Reshaping a nanobody's interface with a Phytophthora copine domain protein

The starting design was a 126-residue nanobody that sat against a mostly helical surface of its target, a copine C-terminal domain-containing protein from Phytophthora. All structures and binding outcomes here were computed rather than measured.

Target sequence: MKTCSDQSFDGKSLHSLDPNNESLNPYQEALTRLGRVLVEFDDDRSIQVSGFGDAKTPDNAVFSFTPENPMDGCKSFNEIWHRYHNLTPTIELGEKPANLGPVIRHATATAREVTGFHMLIVLVSSQLTSDYLPDTAQAIVDASMFPLSIIVLGMGDGPWDNMKVLDDQLPQRQFDNFHFVNFQKVRHTATEERKVFVNRIQDDNAEPPAAPCELDPLDLLFTLQILMEVPMQYECMCKLNLL

Starting nanobody: EVQLVESGGGVVQPGGSLRLSCAASGFTSSDPFMHWVRQAPGKGPEWVSSISSNGGNTLYADSVKGRFTISRDNSKNTLYLQMNSLRPEDTALYYCARTFGDFKLARLFALSGLYSSQGTLVTVSS

The two are predicted to dock like this:
């Protein structure tokens, strides 16, 4: 399995860092929660992390957070966090929302060359403009020929209507390989489900546990909500003999 | 729609044994991977064990390896967990789960079973 996480660095900045590290921006929160969970379930404990849509990177390219060896990715949560934290102040933001077509085609090319299941998680500050809908739609359709799940996480306030168009109105393709997820909704849902989760197993007579939890329930619920379509997508890939 | 019902939990002394069962219904065309997951009071969920559709491949968490044995009887659509040499830290609510195929995140999606079943409680105490 190959997991890629790509982040837009456009002009609507949600990448501001708290100089005291007392609060997290939406990108830091998402990377932290996803990174803690996905690294634990990665065969080689490696997540490729890239950026795109900044002023310096060509429209059809990405830049790696691990430029010394892009295919190896990050090996731990601490590495993902440190690379994001160190990199972000050096980035000149792009002036408009990035086209998702090139990012999706880049992941599709990797899925063509590297066997097995692939997952692309794209974090974006704002929806793509209507001019980009046809190109992005074609990239998603073409990607459906490969064992690649595409998840786009909307980090900002919206609007997200163009992302819903992609989710709802794509032409017939091999399988439903694309899912859009609203970050604020997922965070709210996971927080509410954590309350139910904790209350469900409460035992007033139980002694406090001596060992720490292996996975934070909020990180887990957040990740499960983002990846909710992946099990069905994987089943479709198997039935289509893409794996 | 798949329905999973766990049973066989109870109170047992340290060093004792229990056998958990998970009755599955509603399967369609492909045999799934089956899993045991547990959650101790006040802790996060923990994957325990997995078994392939034909029973030929088994995986165990390090915390239970050598003490627990996962098995399945496909003629009865039933999953089992034989738990031996039980310890107080094995006290938990146990759930079964299914995933399609053997993909990397199967154990992660098995943890979602905590929200769809009642589980069966195992208490290991003196």
């Amino acid at each position: 399995m190959k997991t890629c996480s790509d982040q837009s660095f456009d002009g609507k900045s949600l990448h501001s860092l708290d100089p005291n590290n007392e609060s997290l921006n939406p990108y830091q929160e998402a990377l932290t929660r996803l990174g803690r969970v996905l690294v634990e379930f990665d065969d080689d404990r490696s997540i490729q992390v890239s950026g795109f849509g900044d002023a310096k990177t060509p429209d059809n390219a990405v830049f790696s957070f691990t430029p010394e060896n892009p295919m190896d990715g990050c090996k731990s949560f601490n590495e993902i966090w440190h690379r994001y934290h160190n990199l972000t102040p050096t980035i000149e933001l792009g002036e408009k929302p990035a086209n998702l077509g090139p990012v999706i085609r880049h992941a599709t090319a990797t899925a063509r060359e590297v066997t097995g299941f692939h997952m692309l998680i794209v974090l974006v500050s704002s929806q793509l403009t209507s001019d980009y809908l046809p190109d992005t739609a074609q990239a998603i359709v073409d990607a459906s020929m490969f064992p690649l799940s595409i998840i786009v996480l909307g980090m900002g306030d919206g609007p997200w209507d163009n992302m819903k168009v992609l989710d709802d109105q794509l032409p017939q393709r091999q399988f439903d390989n694309f899912h859009f997820v609203n970050f604020q909704k997922v965070r709210h849902t996971a927080t509410e489900e954590r309350k139910v989760f904790v209350n469900r197993i409460q035992d007033d007579n139980a002694e406090p546990p001596a060992a720490p939890c292996e996975l934070d329930p909020l990180d887990l619920l957040f990740t499960l909500q983002i990846l909710m379509e992946v099990p069905m997508q994987y089943e479709c890939m198997c039935k289509l003999n893409l794996l | 729609e798949v329905q999973l019902v766990e049973s066989g939990g109870g109170v047992v002394q340290p060093g004792g044994s229990l056998r958990l069962s998970c009755a599955a219904s509603g399967f369609t065309s492909s045999d799934p991977f089956m899993h045991w997951v547990r959650q101790a009071p006040g802790k996060g969920p923990e994957w325990v064990s997995s078994i392939s559709s034909n029973g030929g491949n088994t995986l165990y968490a390090d915390s239970v390896k050598g003490r627990f044995t996962i098995s399945r009887d496909n003629s009865k659509n039933t999953l089992y967990l034989q738990m031996n040499s039980l310890r107080p830290e094995d006290t938990a609510l146990y759930y079964c789960a299914r995933t399609f195929g053997d993909f990397k995140l199967a154990r992660l999606f098995a943890l979602s079973g905590l929200y769809s079943s009642q589980g069966t409680l195992v208490t290991v105490s003196s």

Residues are numbered sequentially along each chain, not by an antibody scheme. The binder's L105, L108 and F109 lay on a hydrophobic patch formed by the target's V37, L38, F41, L224, L227, V230 and P231, while binder K104 made a salt bridge with target D42. Framework residues, including Q39, P45 and Y95, met the target around F197 and R200. This design was the first running best, and each variant was made from the running best of the moment.

1. K104R and L108I changed the lysine paired with target D42 and the leucine resting against target V37, F41 and L224. This variant, set against the running best, was predicted to be a far weaker binder and was dropped. It could not be placed reliably on the target, so contacts cannot explain why such conservative changes cost so much.

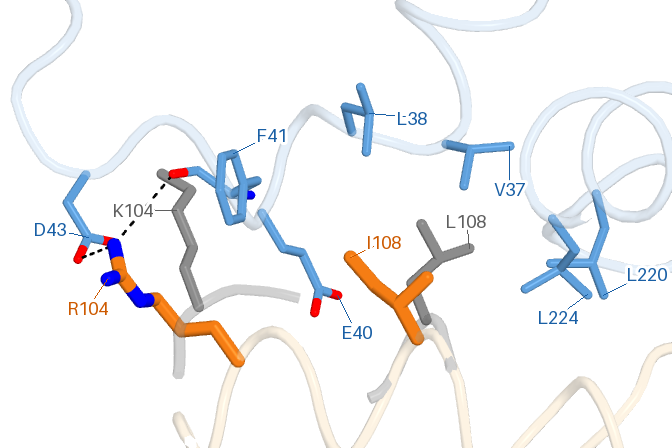
L108I and K104R near target V37, F41 and L224, with old side chains in gray, new ones in orange and target residues in blue. Each close-up shows one of several predicted models, with close polar atoms joined by dashes; only those that persist from model to model count as bonds in the text.

2. L108Y put a ring at the position facing target V37, F41 and L224, while Y115L removed one that touched target L221. Together they made for a much worse binder in the prediction, with no dependable arrangement on the target. Tyrosine may have been too bulky at 108, but neither substitution was tested alone.

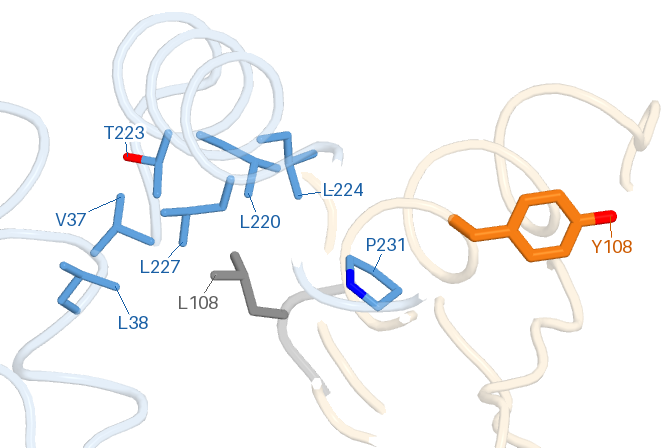
L108Y laid onto the earlier design's pose, near target V37, L38 and L224.

3. F103Y and F109Y each added a hydroxyl to a binder ring, the first beside target Y234 and the second against target L227, V230 and P231. Carrying both, the binder was expected to attach far less firmly. Its placement was uncertain. One possible cause is the cost of burying a polar group among the nonpolar neighbors of position 109.

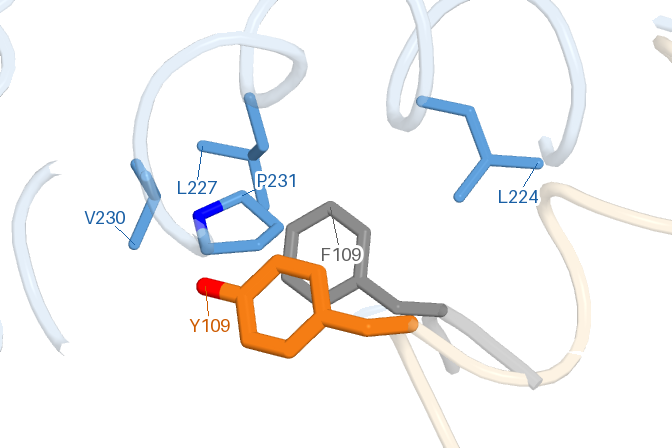
F109Y among target L224, L227, V230 and P231.

4. F103P replaced the ring touching target Y234, and L114A shortened a residue that leaned on target F197 and made a backbone hydrogen bond to R200. The predicted outcome, compared with the running best, was a loss. A114 kept both interactions, but P103 had no steady partner and binder L108 lost target L224. Gains elsewhere, including a backbone hydrogen bond between binder D102 and target Y234, apparently did not compensate.

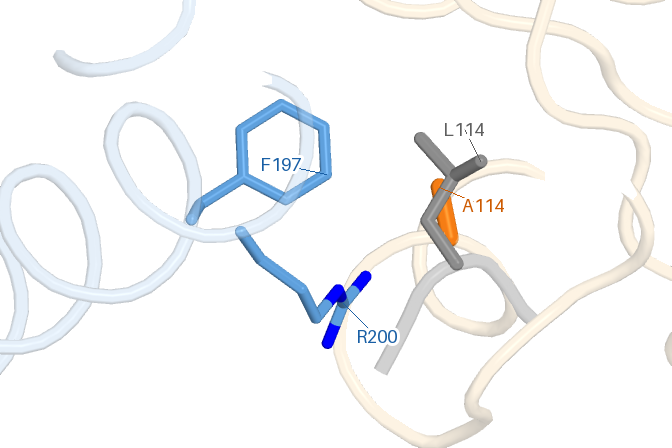
L114A beside target F197 and R200.

5. D102E lengthened an acidic residue that only grazed target Y234, while L108Y and F109Y changed both residues covering the patch from target V37 across to P231. With these installed, the design was modelled as a greatly inferior binder, and no trustworthy complex emerged. Both tyrosines had appeared in earlier losses, suggesting that this patch disfavors their hydroxyls or added bulk.

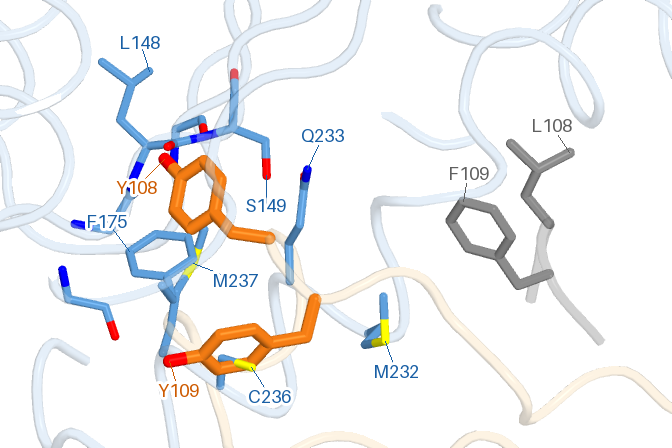
L108Y and F109Y laid onto the earlier design's pose, with target L148, F175 and M232 among the residues drawn.

6. F100H replaced the phenylalanine against target E235, and L105I changed the leucine touching target L38 and F41. With this pair, the binder was predicted to hold the target much less firmly, leaving the starting design as the running best. No clear binding position was found. Histidine's polarity or isoleucine's branching near the backbone could have disturbed the fit.

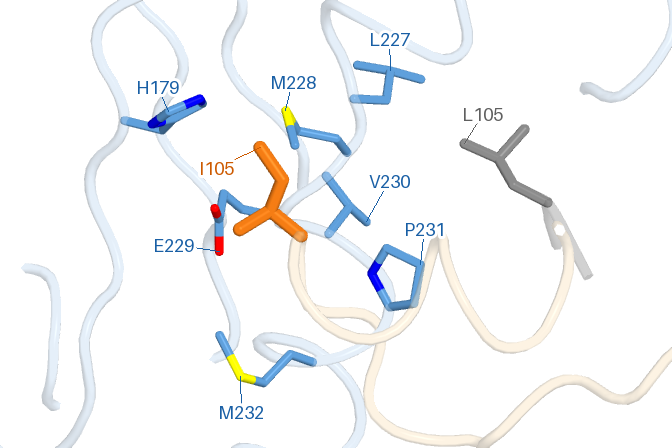
L105I laid onto the earlier design's pose, with target L227, M228, V230 and P231.

7. D102S removed the charge that brushed target Y234, and F103L exchanged the ring against that same tyrosine for leucine. This variant was predicted to be a stronger binder and became the running best. Neither new residue made a steady contact. Instead, the binder shifted: its F100 and F109 reached target Y234 and its L105 reached F117, while its P45 left F197 and its L108 left L224. The benefit may therefore have come indirectly, through reseating.

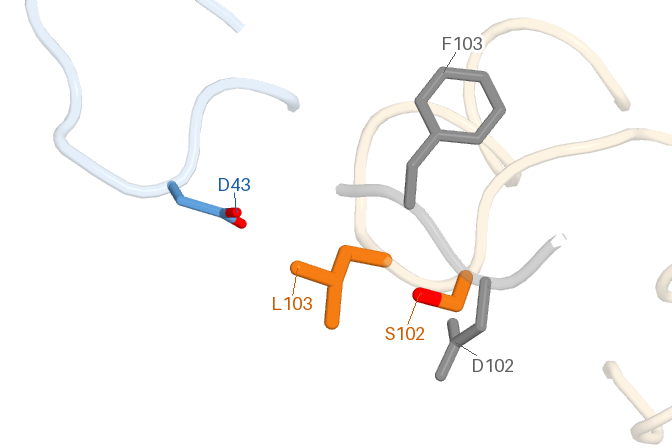
F103L and D102S with target D43, the old binder laid onto the new pose.

8. N57S changed a residue with no steady target contact, and S112L enlarged one that lightly touched target L224 and P231. The pair made for a worse predicted binder and was not kept. L112 settled against target L224 and L227, and binder K104 gained a salt bridge with D43. However, binder F100, K104 and L111 lost their packing against target Y234, F41 and L220, respectively, which may have outweighed the gains.

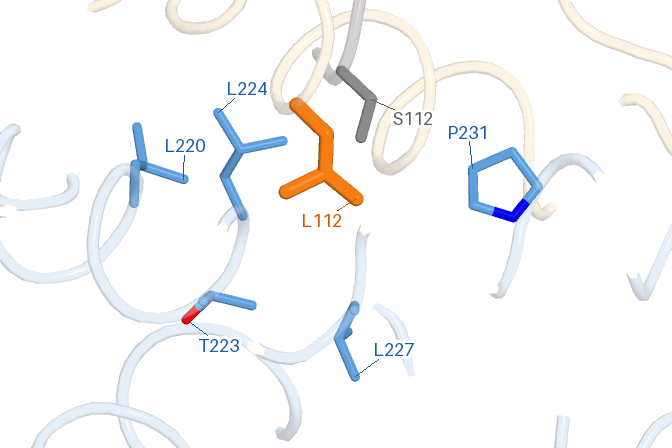
S112L near target L224, L227 and P231.

9. L103R added a charge at a position without a steady partner, L108Y changed the contact with target F41, and F109I removed the ring against target V230, P231 and Y234. Carrying all three, the binder was expected to attach much less firmly, and its position was unresolved. Enlarging one hydrophobic residue while shrinking its neighbor may have spoiled the match in shape.

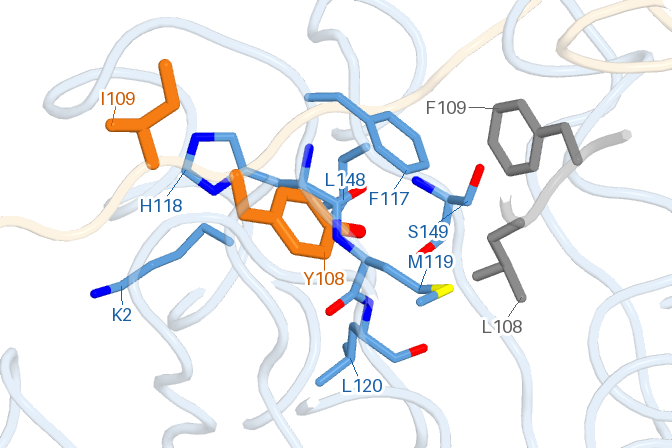
L108Y and F109I laid onto the earlier design's pose, with target F117, M119 and L148.

10. F100R changed the residue against target Y234, E235 and C238, and F109Y the one against V230, P231 and Y234. Y115I replaced a tyrosine that now hydrogen-bonded to target E193 and Q225. The computed outcome was a large loss, with no reliable complex to inspect. Isoleucine cannot make those side-chain hydrogen bonds, though the other substitutions may also have contributed.

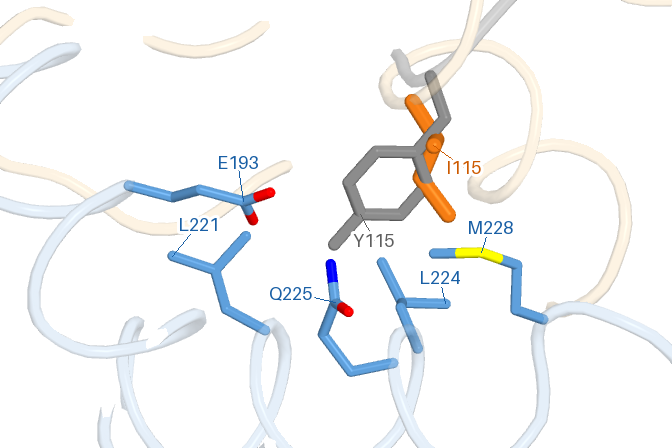
Y115I laid onto the earlier design's pose, near target E193, Q225 and M228.

11. L105H altered the leucine touching target M1, F117 and Y234, L114V one that skimmed L221 and L224, and Y115L the partner of E193 and Q225. With these installed, the design was predicted to be a far inferior binder and could not be positioned with confidence. The missing tyrosine hydroxyl and a more polar residue at 105 are both plausible causes.

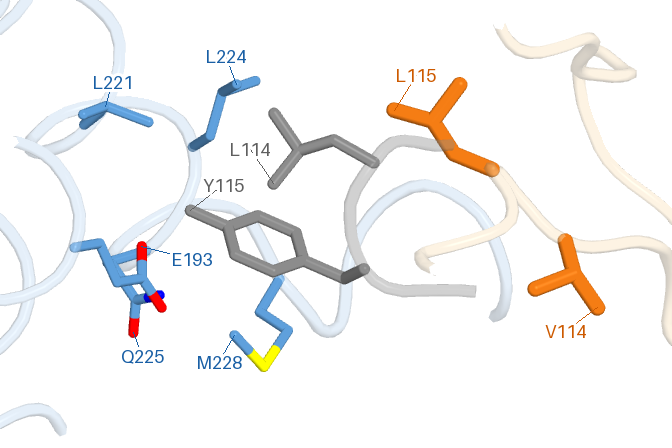
Y115L and L114V laid onto the earlier design's pose, near target E193, L221 and Q225.

12. L108V trimmed the residue against target F41, F109L trimmed the one against V230, P231 and Y234, and S112F put a ring where serine grazed L224 and P231. With this set, the modelled binder held the target far less firmly. Its placement was again doubtful. Bulk at 112 perhaps could not replace the packing supplied by L108 and F109.

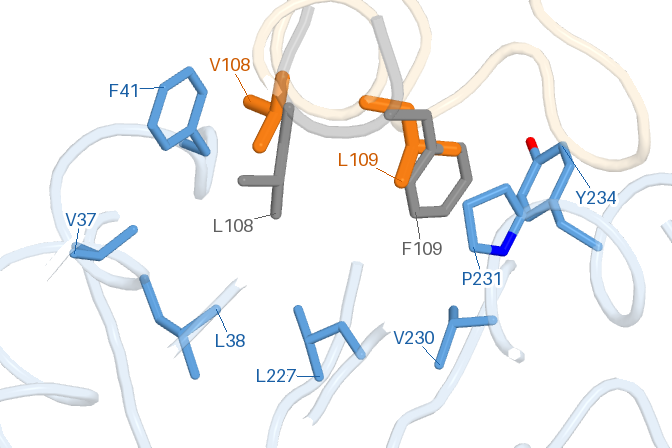
L108V and F109L laid onto the earlier design's pose, near target F41, V230, P231 and Y234.

13. L105V shortened the side chain touching target M1, F117 and Y234, and S112Y enlarged the serine near L224 and P231. Set against the running best, still design 7, this variant was predicted to be a much weaker binder, with no convincing fit. Valine may have had too little reach, or tyrosine too little room.

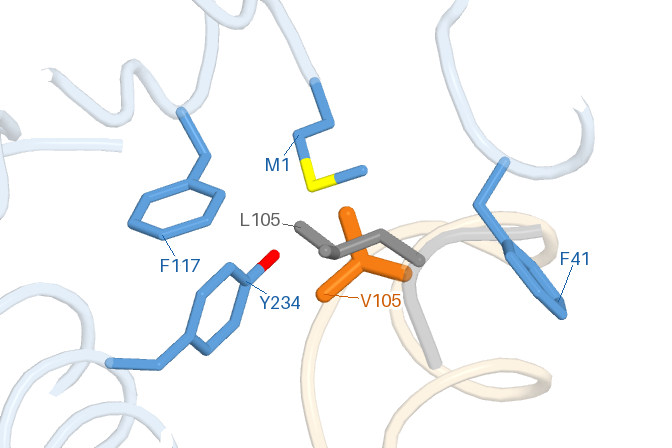
L105V with target M1, F41, F117 and Y234.

14. P32Y and S102D changed two residues without steady contacts, the latter restoring the starting aspartate, and S112L replaced the serine near target L224 and P231. Together they made for a far better predicted binder, which became the running best. Y32 lay against target E235 and hydrogen-bonded to it, D102 hydrogen-bonded to Y234, and L112 nestled against L224, M228 and P231. Binder L103 also gained target P231 and Y234, and binder K104 formed a salt bridge with D44, although some packing was lost elsewhere. Since S112L was also part of the loss in design 8, the gain probably depended on the accompanying changes.

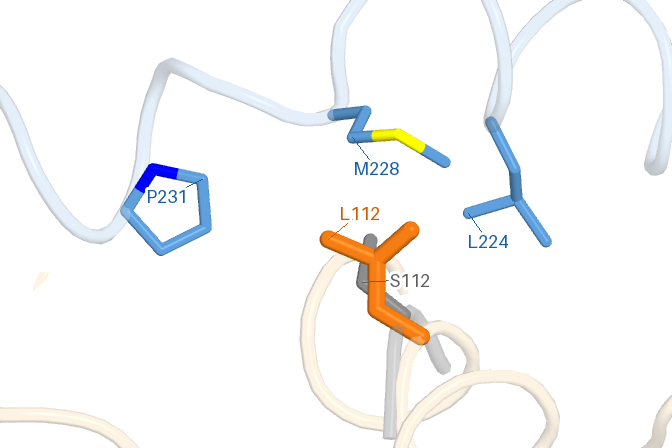
S112L beside target L224, M228 and P231.

15. L103F enlarged the leucine now against target F117, P231 and Y234, A110I enlarged a residue with no steady partner, and L114A shortened the one touching F197. Carrying these, the binder was expected to attach far less firmly, and the design was dropped. It adopted a different pose. F103 still reached its old partners, but I110 paired its backbone with target Q48 and S50, and A114 with F52 and G94. These new contacts do not explain the loss, though the rearrangement suggests that the earlier fit was disrupted.

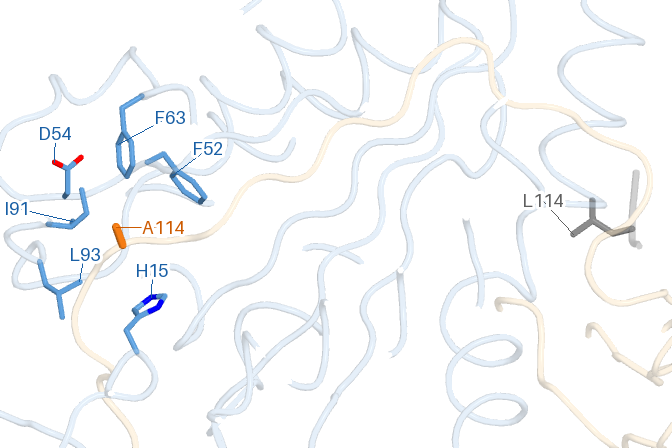
L114A with target F52, D54 and F63, the old binder laid onto the new pose.

16. Y32I replaced the hydrogen-bond partner of target E235, and L112V shortened the leucine against L224, M228 and P231. The predicted outcome, relative to the running best, was a loss. I32 made no steady contact, and V112 kept M228 and P231 but not L224. The binder shifted, and its framework residues P41 and L93 lost their contacts around target I201. Reduced reach at either substituted position could be responsible.

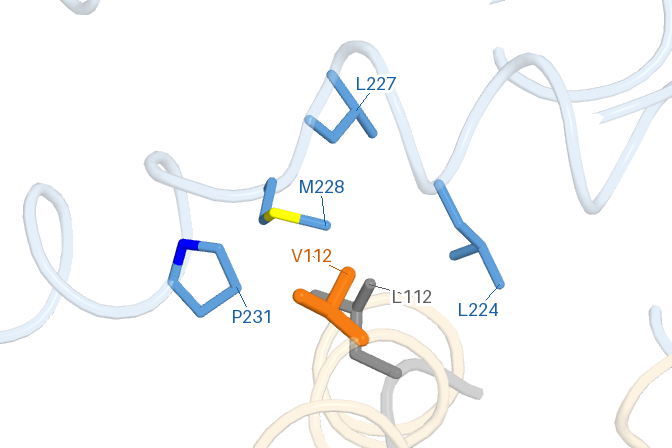
L112V near target L224, L227, M228 and P231.

17. L103I changed the residue against target F117, P231 and Y234, R107Y the one against F41, and L111E the one against L224. With these installed, the design was predicted to be a greatly inferior binder and had no dependable placement. Putting a charge beside target L224 is a plausible cause, though it was not isolated.

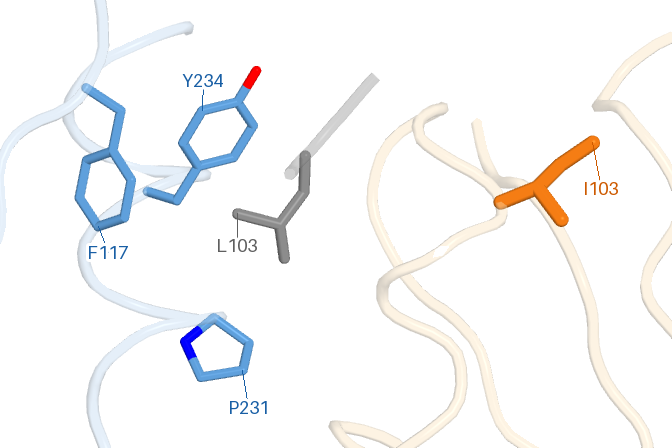
L103I laid onto the earlier design's pose, near target F117, P231 and Y234.

The best design overall was design 14, which differed from the start by P32Y, F103L and S112L. It was predicted to bind far better than the starting nanobody, and its interface was modelled with confidence.

Final nanobody: EVQLVESGGGVVQPGGSLRLSCAASGFTSSDYFMHWVRQAPGKGPEWVSSISSNGGNTLYADSVKGRFTISRDNSKNTLYLQMNSLRPEDTALYYCARTFGDLKLARLFALLGLYSSQGTLVTVSS

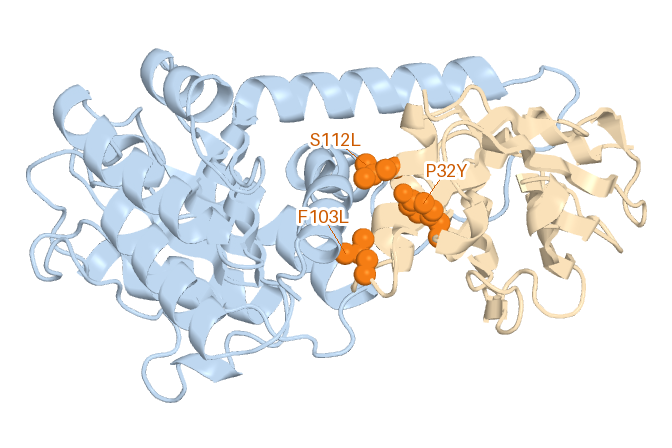
The whole final complex, with the target in pale blue, the binder in pale orange and the side chains changed by P32Y, F103L and S112L as orange spheres.

For this target, the predictions favor a closely fitted hydrophobic center. The binder's L105 and L108 covered the area around target F41, its F109 met L227, V230 and P231, and its L111 met L224. Leucines at 103 and 112 extended that surface toward target F117 and M228. Binder L114 and the framework supported it around target F197, R200 and I201, and binder F100 rested against E235, C238 and K239.

Around that center, the predictions favor polar side chains with specific target partners: tyrosine at 32 for E235, aspartate at 102 for Y234, lysine at 104 for D44, and tyrosine at 115 for E193 and Q225.

They argue against tyrosine at 108 or 109, aromatic rings at 112, aliphatic replacements for Y115, and probably a charge at 111. Every design that altered F100, L105, L108, F109 or Y115 was predicted to bind far worse, even when the change looked conservative. Because substitutions always came in groups, these preferences are inferences from combinations, and no single substitution was shown to be decisive.